# Antibody Fv variants against staphylococcal SsaA

The target is secretory antigen SsaA from Staphylococcus.

Target sequence: MKFKKLLSRLLLATGIMFAGTFTYQNIEHTHVSHAASYNYYNRGQCTWWAYQRRAQLGKPVSNRWGNAKNWYYNAQRSGYRTGHIPRRYAVMQSTAGYYGHVAVVERVYNNGSILVSEYNYNVPLGYGTRYLSRSAARSYNYIY

Starting Fv, with the heavy chain (HC) and light chain (LC) each numbered sequentially: VH: EVQLLESGGGLVQPGGSLRLSCAASGFTFSSYFMHWVRQAPGKGLEWVSSIFPEVTLTYYNYKVKGRFTISRDNSKNTLYLQMNSLRAEDTAVYYCARGTSQWFDIWGQGTMVTVSS VL: DIQMTQSPSSVSASVGDRVTITCRASQGIYLNLAWYQQKPGKAPKLLIYAASYLQSGVPSRFSGSGSGTDFTLTISSLQPEDFATYYCQQFLKEPFTFGQGTRLEIK

Backbone model:
């Protein structure tokens, strides 16, 4: 993981990357959108899928957040809204395992259960979905 | 019994068009990636196009991008390939394939497309 | 494009033989490799995905190994039904390219 690079990006988010006038948010928004233009995660990994799916949905995430276990922290430092309540199209994030795991919330049902889509969970380097109970869903982190 | 049945192949002149169909049965069609893979006579395999379980996310071999359009109708369990501006090098057996990713776990028997004067 | 180069182009072998087919990628592809078997006039059949995972219904005499650029398909004891053409395929980067094929024939 390139923490030095991540730290410099966070520092730039408070200053020069907002270059210009009232476009401060536009530069940060453009930076997030521009940084999301190419998927630098490895195809088949959970991070690759979460990036790809979020880009498809018009809700880009960074292509530089590294291992899934760091995504919640890095999303917060990048100004994303985060929490512990699932919402449709949020990234569901776990720090379990050596690399962590991320999935995308596809549906939230009335009883609080969810359907997620993911790579490399049950299918090595491949796509799958999971149904999670309300209680299981609430045990994870979410990036909105 | 999972099945994929291609149709719509035939003989066409260069610059012509064809629409291939692939009828799927025996599985939840909307939950799988669907693909087209082709094989020229006596040659190897070449990936053509893929479509995600959602009908809006597609990707193409650059050799066909702008000429071919992959689509799916999940209500009819059918995959399509619209082929326009056909060239002699597009001559091949076209296979419909299913996957949980960009490998192909179930294949149809193929439909032959011949592009010649 | 990531070029996939198979060796040998053809191999002649007897029932009961151990056969090894190799596949080399022109750049690193991690574990993003699949193996297929194709008999004449038939569609390909998936054997191995993610370099080493055996597809359901495929006999255990087939195995896959390797990572990065160098991959191997091994048939531990050839059976009559194994005479076919074998293809590797990378699924890391578009276009998802196949090797040129290895034809396995009866000696």
């Amino acid at each position: 993981m390139k923490f030095k690079k991540l730290l410099s990006r966070l520092l730039l988010a408070t200053g020069i990357m907002f270059a210009g006038t009232f476009t401060y948010q536009n530069i940060e928004h453009t930076h997030v959108s521009h940084a999301a233009s190419y998927n630098y995660y490895n195809r088949g990994q959970c991070t690759w899928w979460a990036y790809q799916r979020r880009a498809q949905l018009g809700k880009p995430v960074s292509n530089r957040w590294g291992n899934a276990k760091n995504w919640y922290y890095n999303a917060q430092r990048s100004g994303y809204r985060t929490g512990h309540i699932p919402r449709r199209y949020a990234v569901m994030q776990s720090t379990a395992g050596y690399y962590g795991h991320v999935a995308v919330v596809e549906r939230v049902y009335n009883n609080g259960s969810i359907l997620v889509s993911e790579y490399n969970y049950n299918v090595p380097l491949g796509y799958g979905t999971r149904y999670l109970s309300r209680s299981a869903a609430r045990s994870y982190n979410y990036i909105y | 019994e999972v099945q994929l049945l291609e149709s719509g192949g035939g003989l066409v002149q260069p610059g012509g068009s064809l629409r291939l169909s692939c009828a799927a049965s025996g599985f939840t069609f909307s939950s799988y990636f669907m693909h087209w893979v082709r094989q020229a006579p006596g040659k190897g395999l070449e990936w053509v196009s893929s479509i995600f379980p959602e009908v809006t996310l597609t990707y193409y071999n650059y050799k066909v991008k702008g000429r071919f359009t992959i689509s799916r109708d999940n209500s009819k369990n059918t995959l399509y390939l619209q082929m326009n501006s056909l060239r002699a090098e597009d001559t091949a057996v076209y296979y419909c394939a299913r996957g949980t990713s960009q490998w192909f776990d179930i294949w149809g028997q193929g439909t032959m497309v011949t592009v010649s004067s | 494009d990531i070029q996939m180069t198979q060796s040998p182009s053809s191999v002649s072998a007897s029932v009961g033989d151990r056969v090894t087919i190799t596949c080399r990628a022109s750049q690193g592809i991690y574990l993003n490799l699949a193996w297929y078997q194709q008999k004449p006039g038939k569609a390909p059949k998936l054997l191995i995905y993610a370099a080493s995972y055996l597809q359901s219904g495929v006999p255990s005499r087939f195995s896959g190994s390797g990572s990065g650029t160098d991959f191997t398909l091994t048939i531990s004891s050839l059976q009559p039904e194994d005479f076919a053409t074998y293809y590797c395929q990378q699924f890391l980067k578009e276009p998802f390219t196949f090797g040129q094929g290895t034809r396995l024939e009866i000696k």

Every structure and every verdict on binding here comes from computation, not from experiment.

## 1. HC Phe33 to glycine and HC Tyr59 to phenylalanine

With glycine in place of HC Phe33 and phenylalanine in place of HC Tyr59, the variant ranks lower than the starting design, which remains the current lead. Phe33, in CDR-H1, rests against target Tyr119 and Tyr127, while Tyr59, in CDR-H2, only grazes target Arg43. The variant has no reliable modelled pose. Removing a ring that meets two tyrosines seems more costly than removing a hydroxyl, but the two replacements are not tested separately.

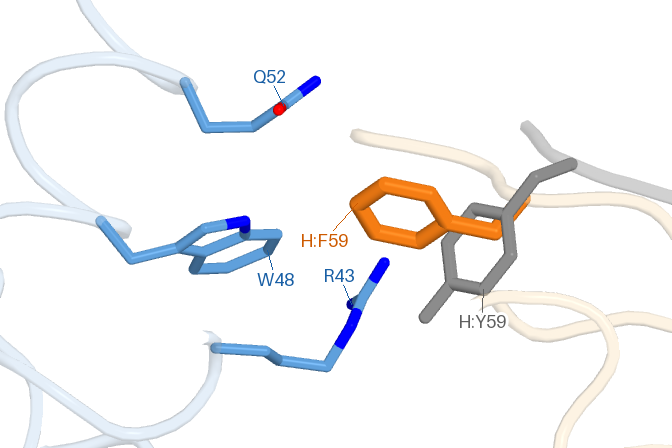
Phenylalanine in place of HC Tyr59, with the old side chain in gray, the new one in orange and target Arg43, Trp48 and Gln52 in blue. These views use one predicted model apiece and draw its polar contacts as dashes; the text follows the consensus of the predictions, so the two can differ.

## 2. HC Val55 to aspartate and HC Thr100 to histidine

Aspartate in place of HC Val55, together with histidine in place of HC Thr100, comes out ahead in the prediction, and both enter the current lead. Position 55, in CDR-H2, makes no consistent target contact before or after. In CDR-H3, His100 keeps threonine's backbone-to-backbone hydrogen bond with target Tyr127, and its larger side chain also reaches target Val123. That added packing may explain the gain, although it is not isolated. The pose also shifts, and LC Ala50 loses contact with target Pro124.

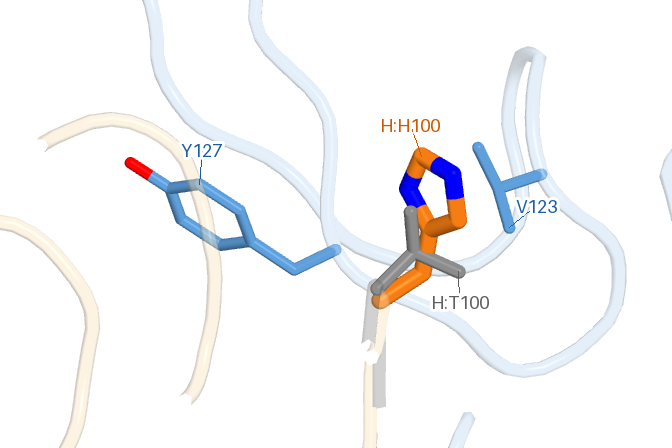
Histidine in place of HC Thr100 beside target Val123 and Tyr127, with the old binder overlaid on the new pose.

## 3. HC Glu54 to arginine

Arginine in place of HC Glu54 ranks about level with the current lead and is not kept. In the starting design, this CDR-H2 glutamate forms a salt bridge with target Arg53 and lies near the like-charged target Glu106, but in the current lead it has no stable contact. Arginine only brushes target Tyr127, in a shifted pose. The charge reversal probably matters little because neither side chain is firmly engaged.

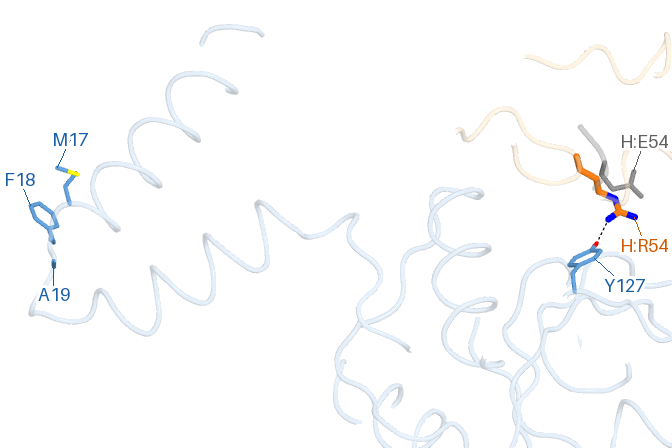
Arginine in place of HC Glu54, with target Met17, Phe18, Ala19 and Tyr127.

## 4. HC Phe52 to isoleucine

Isoleucine in place of HC Phe52 is predicted to diminish binding sharply, so the current lead stands. The CDR-H2 phenylalanine lies against target Trp49, whereas the isoleucine variant cannot be placed on the target with confidence. Both residues are hydrophobic, but isoleucine branches next to the backbone, a shape that may fit poorly here. Without a dependable pose, that remains a guess.

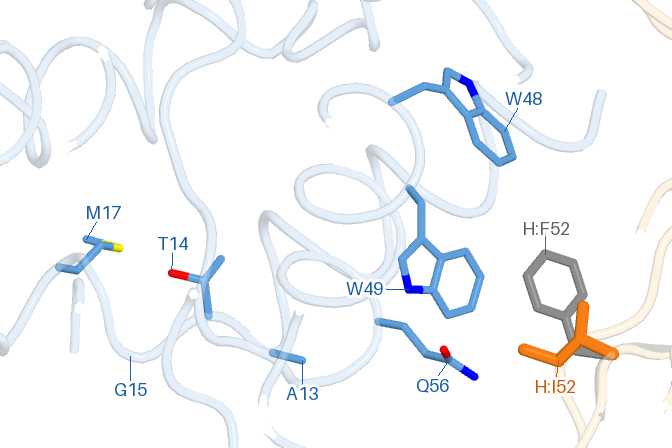
Isoleucine in place of HC Phe52, with target residues including Trp48, Trp49 and Gln56.

## 5. HC Gln102 to phenylalanine

The variant with phenylalanine in place of HC Gln102 ranks far higher and becomes the current lead. Glutamine at this CDR-H3 position hardly reaches target Arg43, while phenylalanine packs against both Arg43 and target Trp48. An aromatic ring suits the flat guanidinium and indole groups of these residues, which likely accounts for much of the gain. The pose shifts as well, and HC Thr56 now packs against target Gln56 and hydrogen bonds to it.

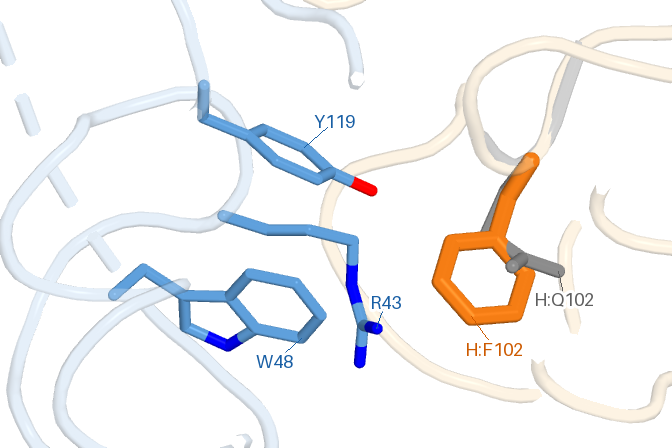
Phenylalanine in place of HC Gln102 near target Arg43, Trp48 and Tyr119, with the old binder overlaid on the new pose.

## 6. HC His100 to glutamate and HC Ser101 to phenylalanine

Glutamate in place of HC His100, paired with phenylalanine in place of HC Ser101, is expected to reduce affinity greatly. Neither is carried forward. In the current lead, His100 packs against target Val123 and hydrogen bonds with the backbone of target Tyr127, while Ser101 contacts target Tyr119 through packing and a hydrogen bond. The variant yields no trustworthy pose. A bulky ring may not fit where serine sits, or glutamate may be uncomfortable beside the nonpolar valine, and either could unsettle CDR-H3.

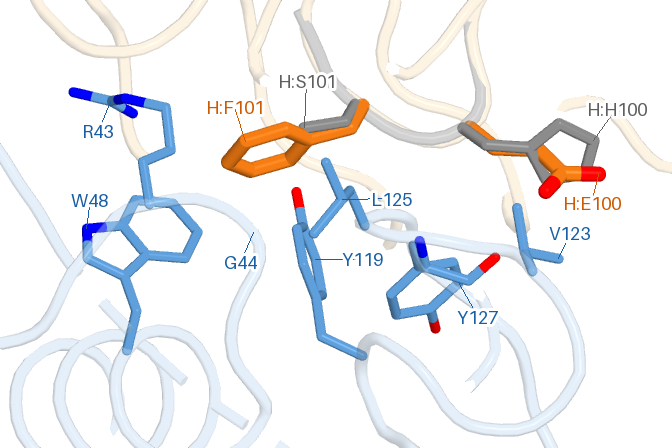
Glutamate and phenylalanine in place of HC His100 and Ser101, overlaid on the earlier pose with target residues including Tyr119, Val123 and Tyr127.

## 7. HC Phe52 to glycine

Glycine in place of HC Phe52 ranks better and joins the current lead. By this stage Phe52 lies against target Trp48, Trp49 and Gln52, and glycine keeps none of those contacts. Elsewhere, LC Asn32 regains a hydrogen bond to the backbone of target Arg43 that is present in the starting design. The local contacts do not explain the result. Glycine may relieve crowding or let CDR-H2 settle, which would also fit the poor showing of the branched isoleucine.

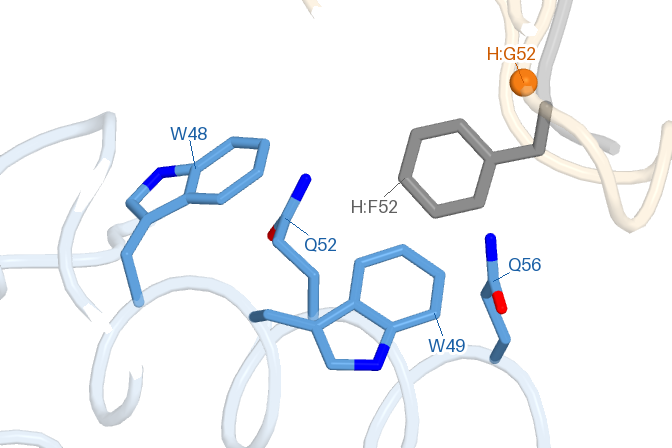
Glycine in place of HC Phe52, with target Trp48, Trp49, Gln52 and Gln56.

## 8. LC Phe96 to leucine

With leucine in place of LC Phe96, the variant comes out behind in the prediction and is dropped. The CDR-L3 phenylalanine sits against target Arg43, but leucine makes no lasting target contact. LC Leu92 picks up packing with target Asn42, while HC His100 loses a hydrogen bond to the backbone of target Tyr127. Arg43 appears to favor an aromatic face, perhaps for a cation–π interaction that leucine cannot offer.

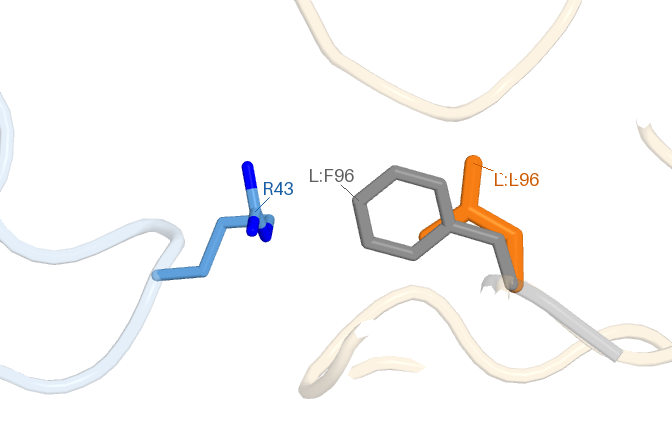
Leucine in place of LC Phe96, with target Arg43.

## 9. HC Tyr59 to arginine

Arginine in place of HC Tyr59 ranks far worse, leaving the current lead unchanged. Tyr59 now hydrogen bonds to target Gln52, and the arginine variant has no reliable pose from which to read new contacts. This position lies near target Arg43, so repulsion between the positive charges is a plausible cause.

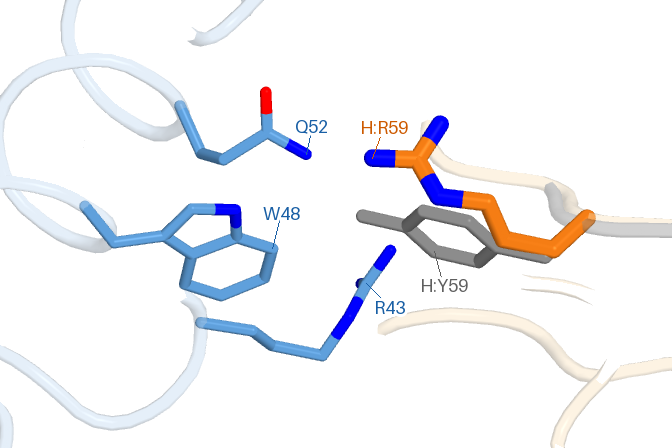
Arginine in place of HC Tyr59, overlaid on the earlier pose with target Arg43, Trp48 and Gln52.

## 10. HC Tyr59 to isoleucine

Isoleucine in place of HC Tyr59 leaves predicted binding about the same, and the current lead keeps its tyrosine. Isoleucine gives up the hydrogen bond to target Gln52 and just skims target Arg43. HC Thr56 gains packing with target Trp49, while HC Leu57 loses its contact with target Gln56 and HC His100 loses a hydrogen bond to the target Tyr127 backbone. The Gln52 bond thus seems dispensable, which suggests that arginine's penalty comes from its own charge or length.

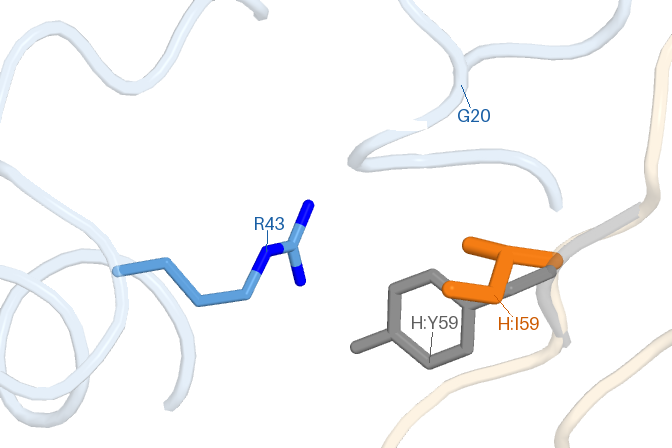
Isoleucine in place of HC Tyr59 near target Gly20 and Arg43, with the old binder overlaid on the new pose.

## 11. HC Glu54 to phenylalanine and HC His100 to arginine

Phenylalanine in place of HC Glu54, combined with arginine in place of HC His100, is predicted to boost binding, and this variant becomes the current lead. Glu54 makes only glancing contact with target Tyr127, whereas Phe54 settles against target Trp49, Arg53 and Glu106. A neutral ring can cover this patch of mixed charge without repelling either side. Arg100 retains the packing with target Val123 and the backbone-to-backbone bond with target Tyr127, but lacks histidine's additional bond to that backbone. The contacts point toward Phe54 as the source of the gain, though no variant tests it alone.

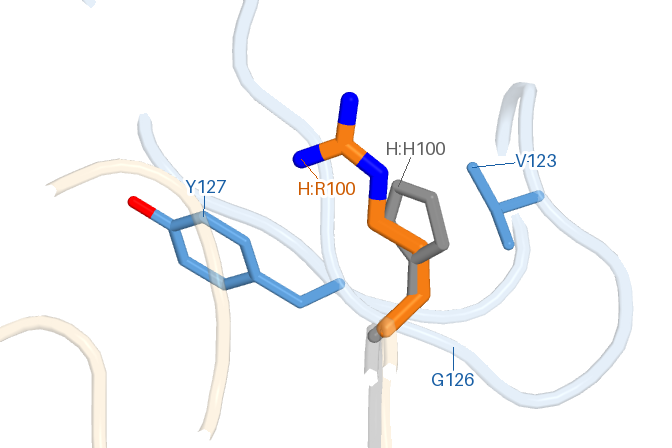
Arginine in place of HC His100, with target Val123, Gly126 and Tyr127.

## 12. HC Pro53 to phenylalanine and HC Arg100 to tyrosine

A variant carrying phenylalanine in place of HC Pro53 and tyrosine in place of HC Arg100 ranks much lower and is set aside. In CDR-H2, Phe53 keeps proline's contact with target Tyr127 and adds target Trp49, while Tyr100 makes the same contacts as arginine. However, the neighboring HC Phe54 loses its packing with target Trp49 and Glu106. The new ring may compete with Phe54, or the loop may need proline to hold its shape. A cost from Tyr100 cannot be excluded.

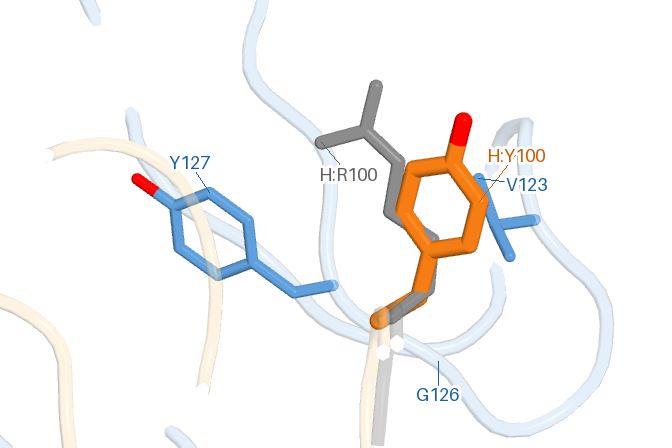
Tyrosine in place of HC Arg100, with target Val123, Gly126 and Tyr127.

## 13. HC Phe102 to isoleucine

Isoleucine in place of HC Phe102 is expected to reduce affinity, so phenylalanine stays. Where the ring lies against target Arg43 and Trp48, isoleucine manages only a faint contact with Arg43, much like the original glutamine. Hydrophobicity alone appears insufficient here without the reach and flat face of a ring.

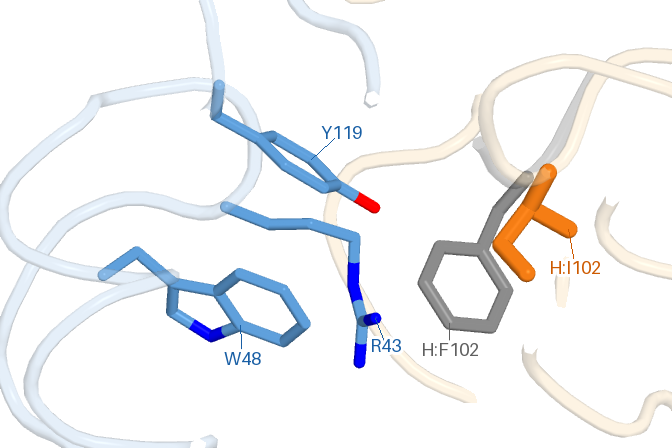
Isoleucine in place of HC Phe102, with target Arg43, Trp48 and Tyr119.

## 14. LC Leu31 to threonine

Threonine in place of LC Leu31 makes little difference to the ranking and is not adopted. Both side chains at this CDR-L1 position only graze target Leu125. The position seems peripheral enough to accept a smaller, more polar residue.

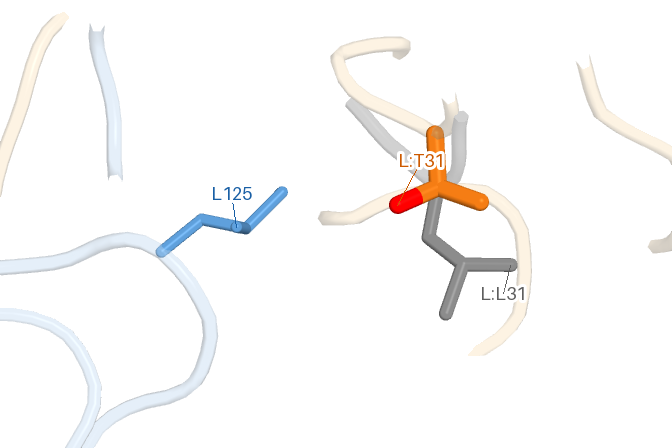
Threonine in place of LC Leu31, with target Leu125.

## The resulting design

The best design overall is variant 11, which ranks far higher than the start and has a confidently predicted interface. It carries HC Gly52, Phe54, Asp55, Arg100 and Phe102, with the LC unchanged.

Final sequence: VH: EVQLLESGGGLVQPGGSLRLSCAASGFTFSSYFMHWVRQAPGKGLEWVSSIGPFDTLTYYNYKVKGRFTISRDNSKNTLYLQMNSLRAEDTAVYYCARGRSFWFDIWGQGTMVTVSS VL: DIQMTQSPSSVSASVGDRVTITCRASQGIYLNLAWYQQKPGKAPKLLIYAASYLQSGVPSRFSGSGSGTDFTLTISSLQPEDFATYYCQQFLKEPFTFGQGTRLEIK

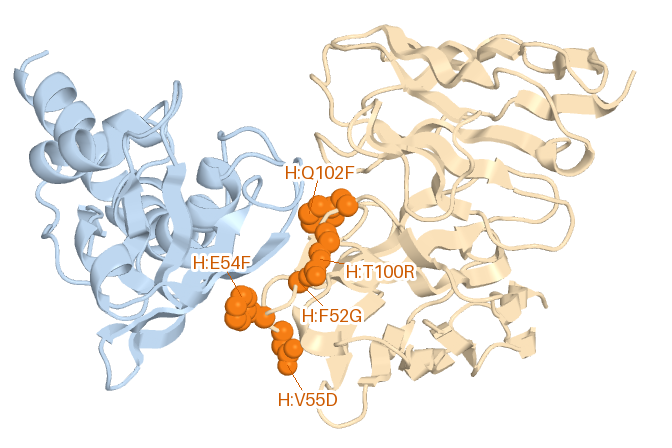
The whole final complex, with the target in pale blue, the binder in pale orange and the side chains that differ from the start as orange spheres.

## What SsaA wants from a binder

The predictions favor aromatic rings around target Arg43 and Trp48. HC Phe102 is the clearest single gain, and both it and LC Phe96 outrank the aliphatic replacements tried. Arg43 also takes a salt bridge from LC Glu94 and hydrogen bonds with LC Asn32 and Leu92, while LC Tyr30 engages target Asn42.

Along target Tyr119 to Tyr127, the modelled interface is mostly aromatic and nonpolar. HC Phe33, Pro53 and Trp103 and LC Tyr49, Ala50, Tyr53 and Phe91 cover this stretch, though none is tested alone. The small, polar HC Ser101 hydrogen bonds to target Tyr119. HC position 100 pairs its backbone with target Tyr127 and reaches target Val123, with histidine or arginine in the favored variants.

In CDR-H2, the predictions favor glycine at HC 52 and probably a neutral ring at HC 54, facing target Trp49, Arg53 and Glu106. HC Thr56 and Leu57 meet target Gln56, and HC 59 accepts tyrosine or isoleucine.

The predictions argue against isoleucine at HC 52 or 102, leucine at LC 96 and arginine at HC 59. On the weaker evidence of paired replacements, they also discourage glycine at HC 33, bulky rings at HC 53 or 101, and glutamate or tyrosine at HC 100.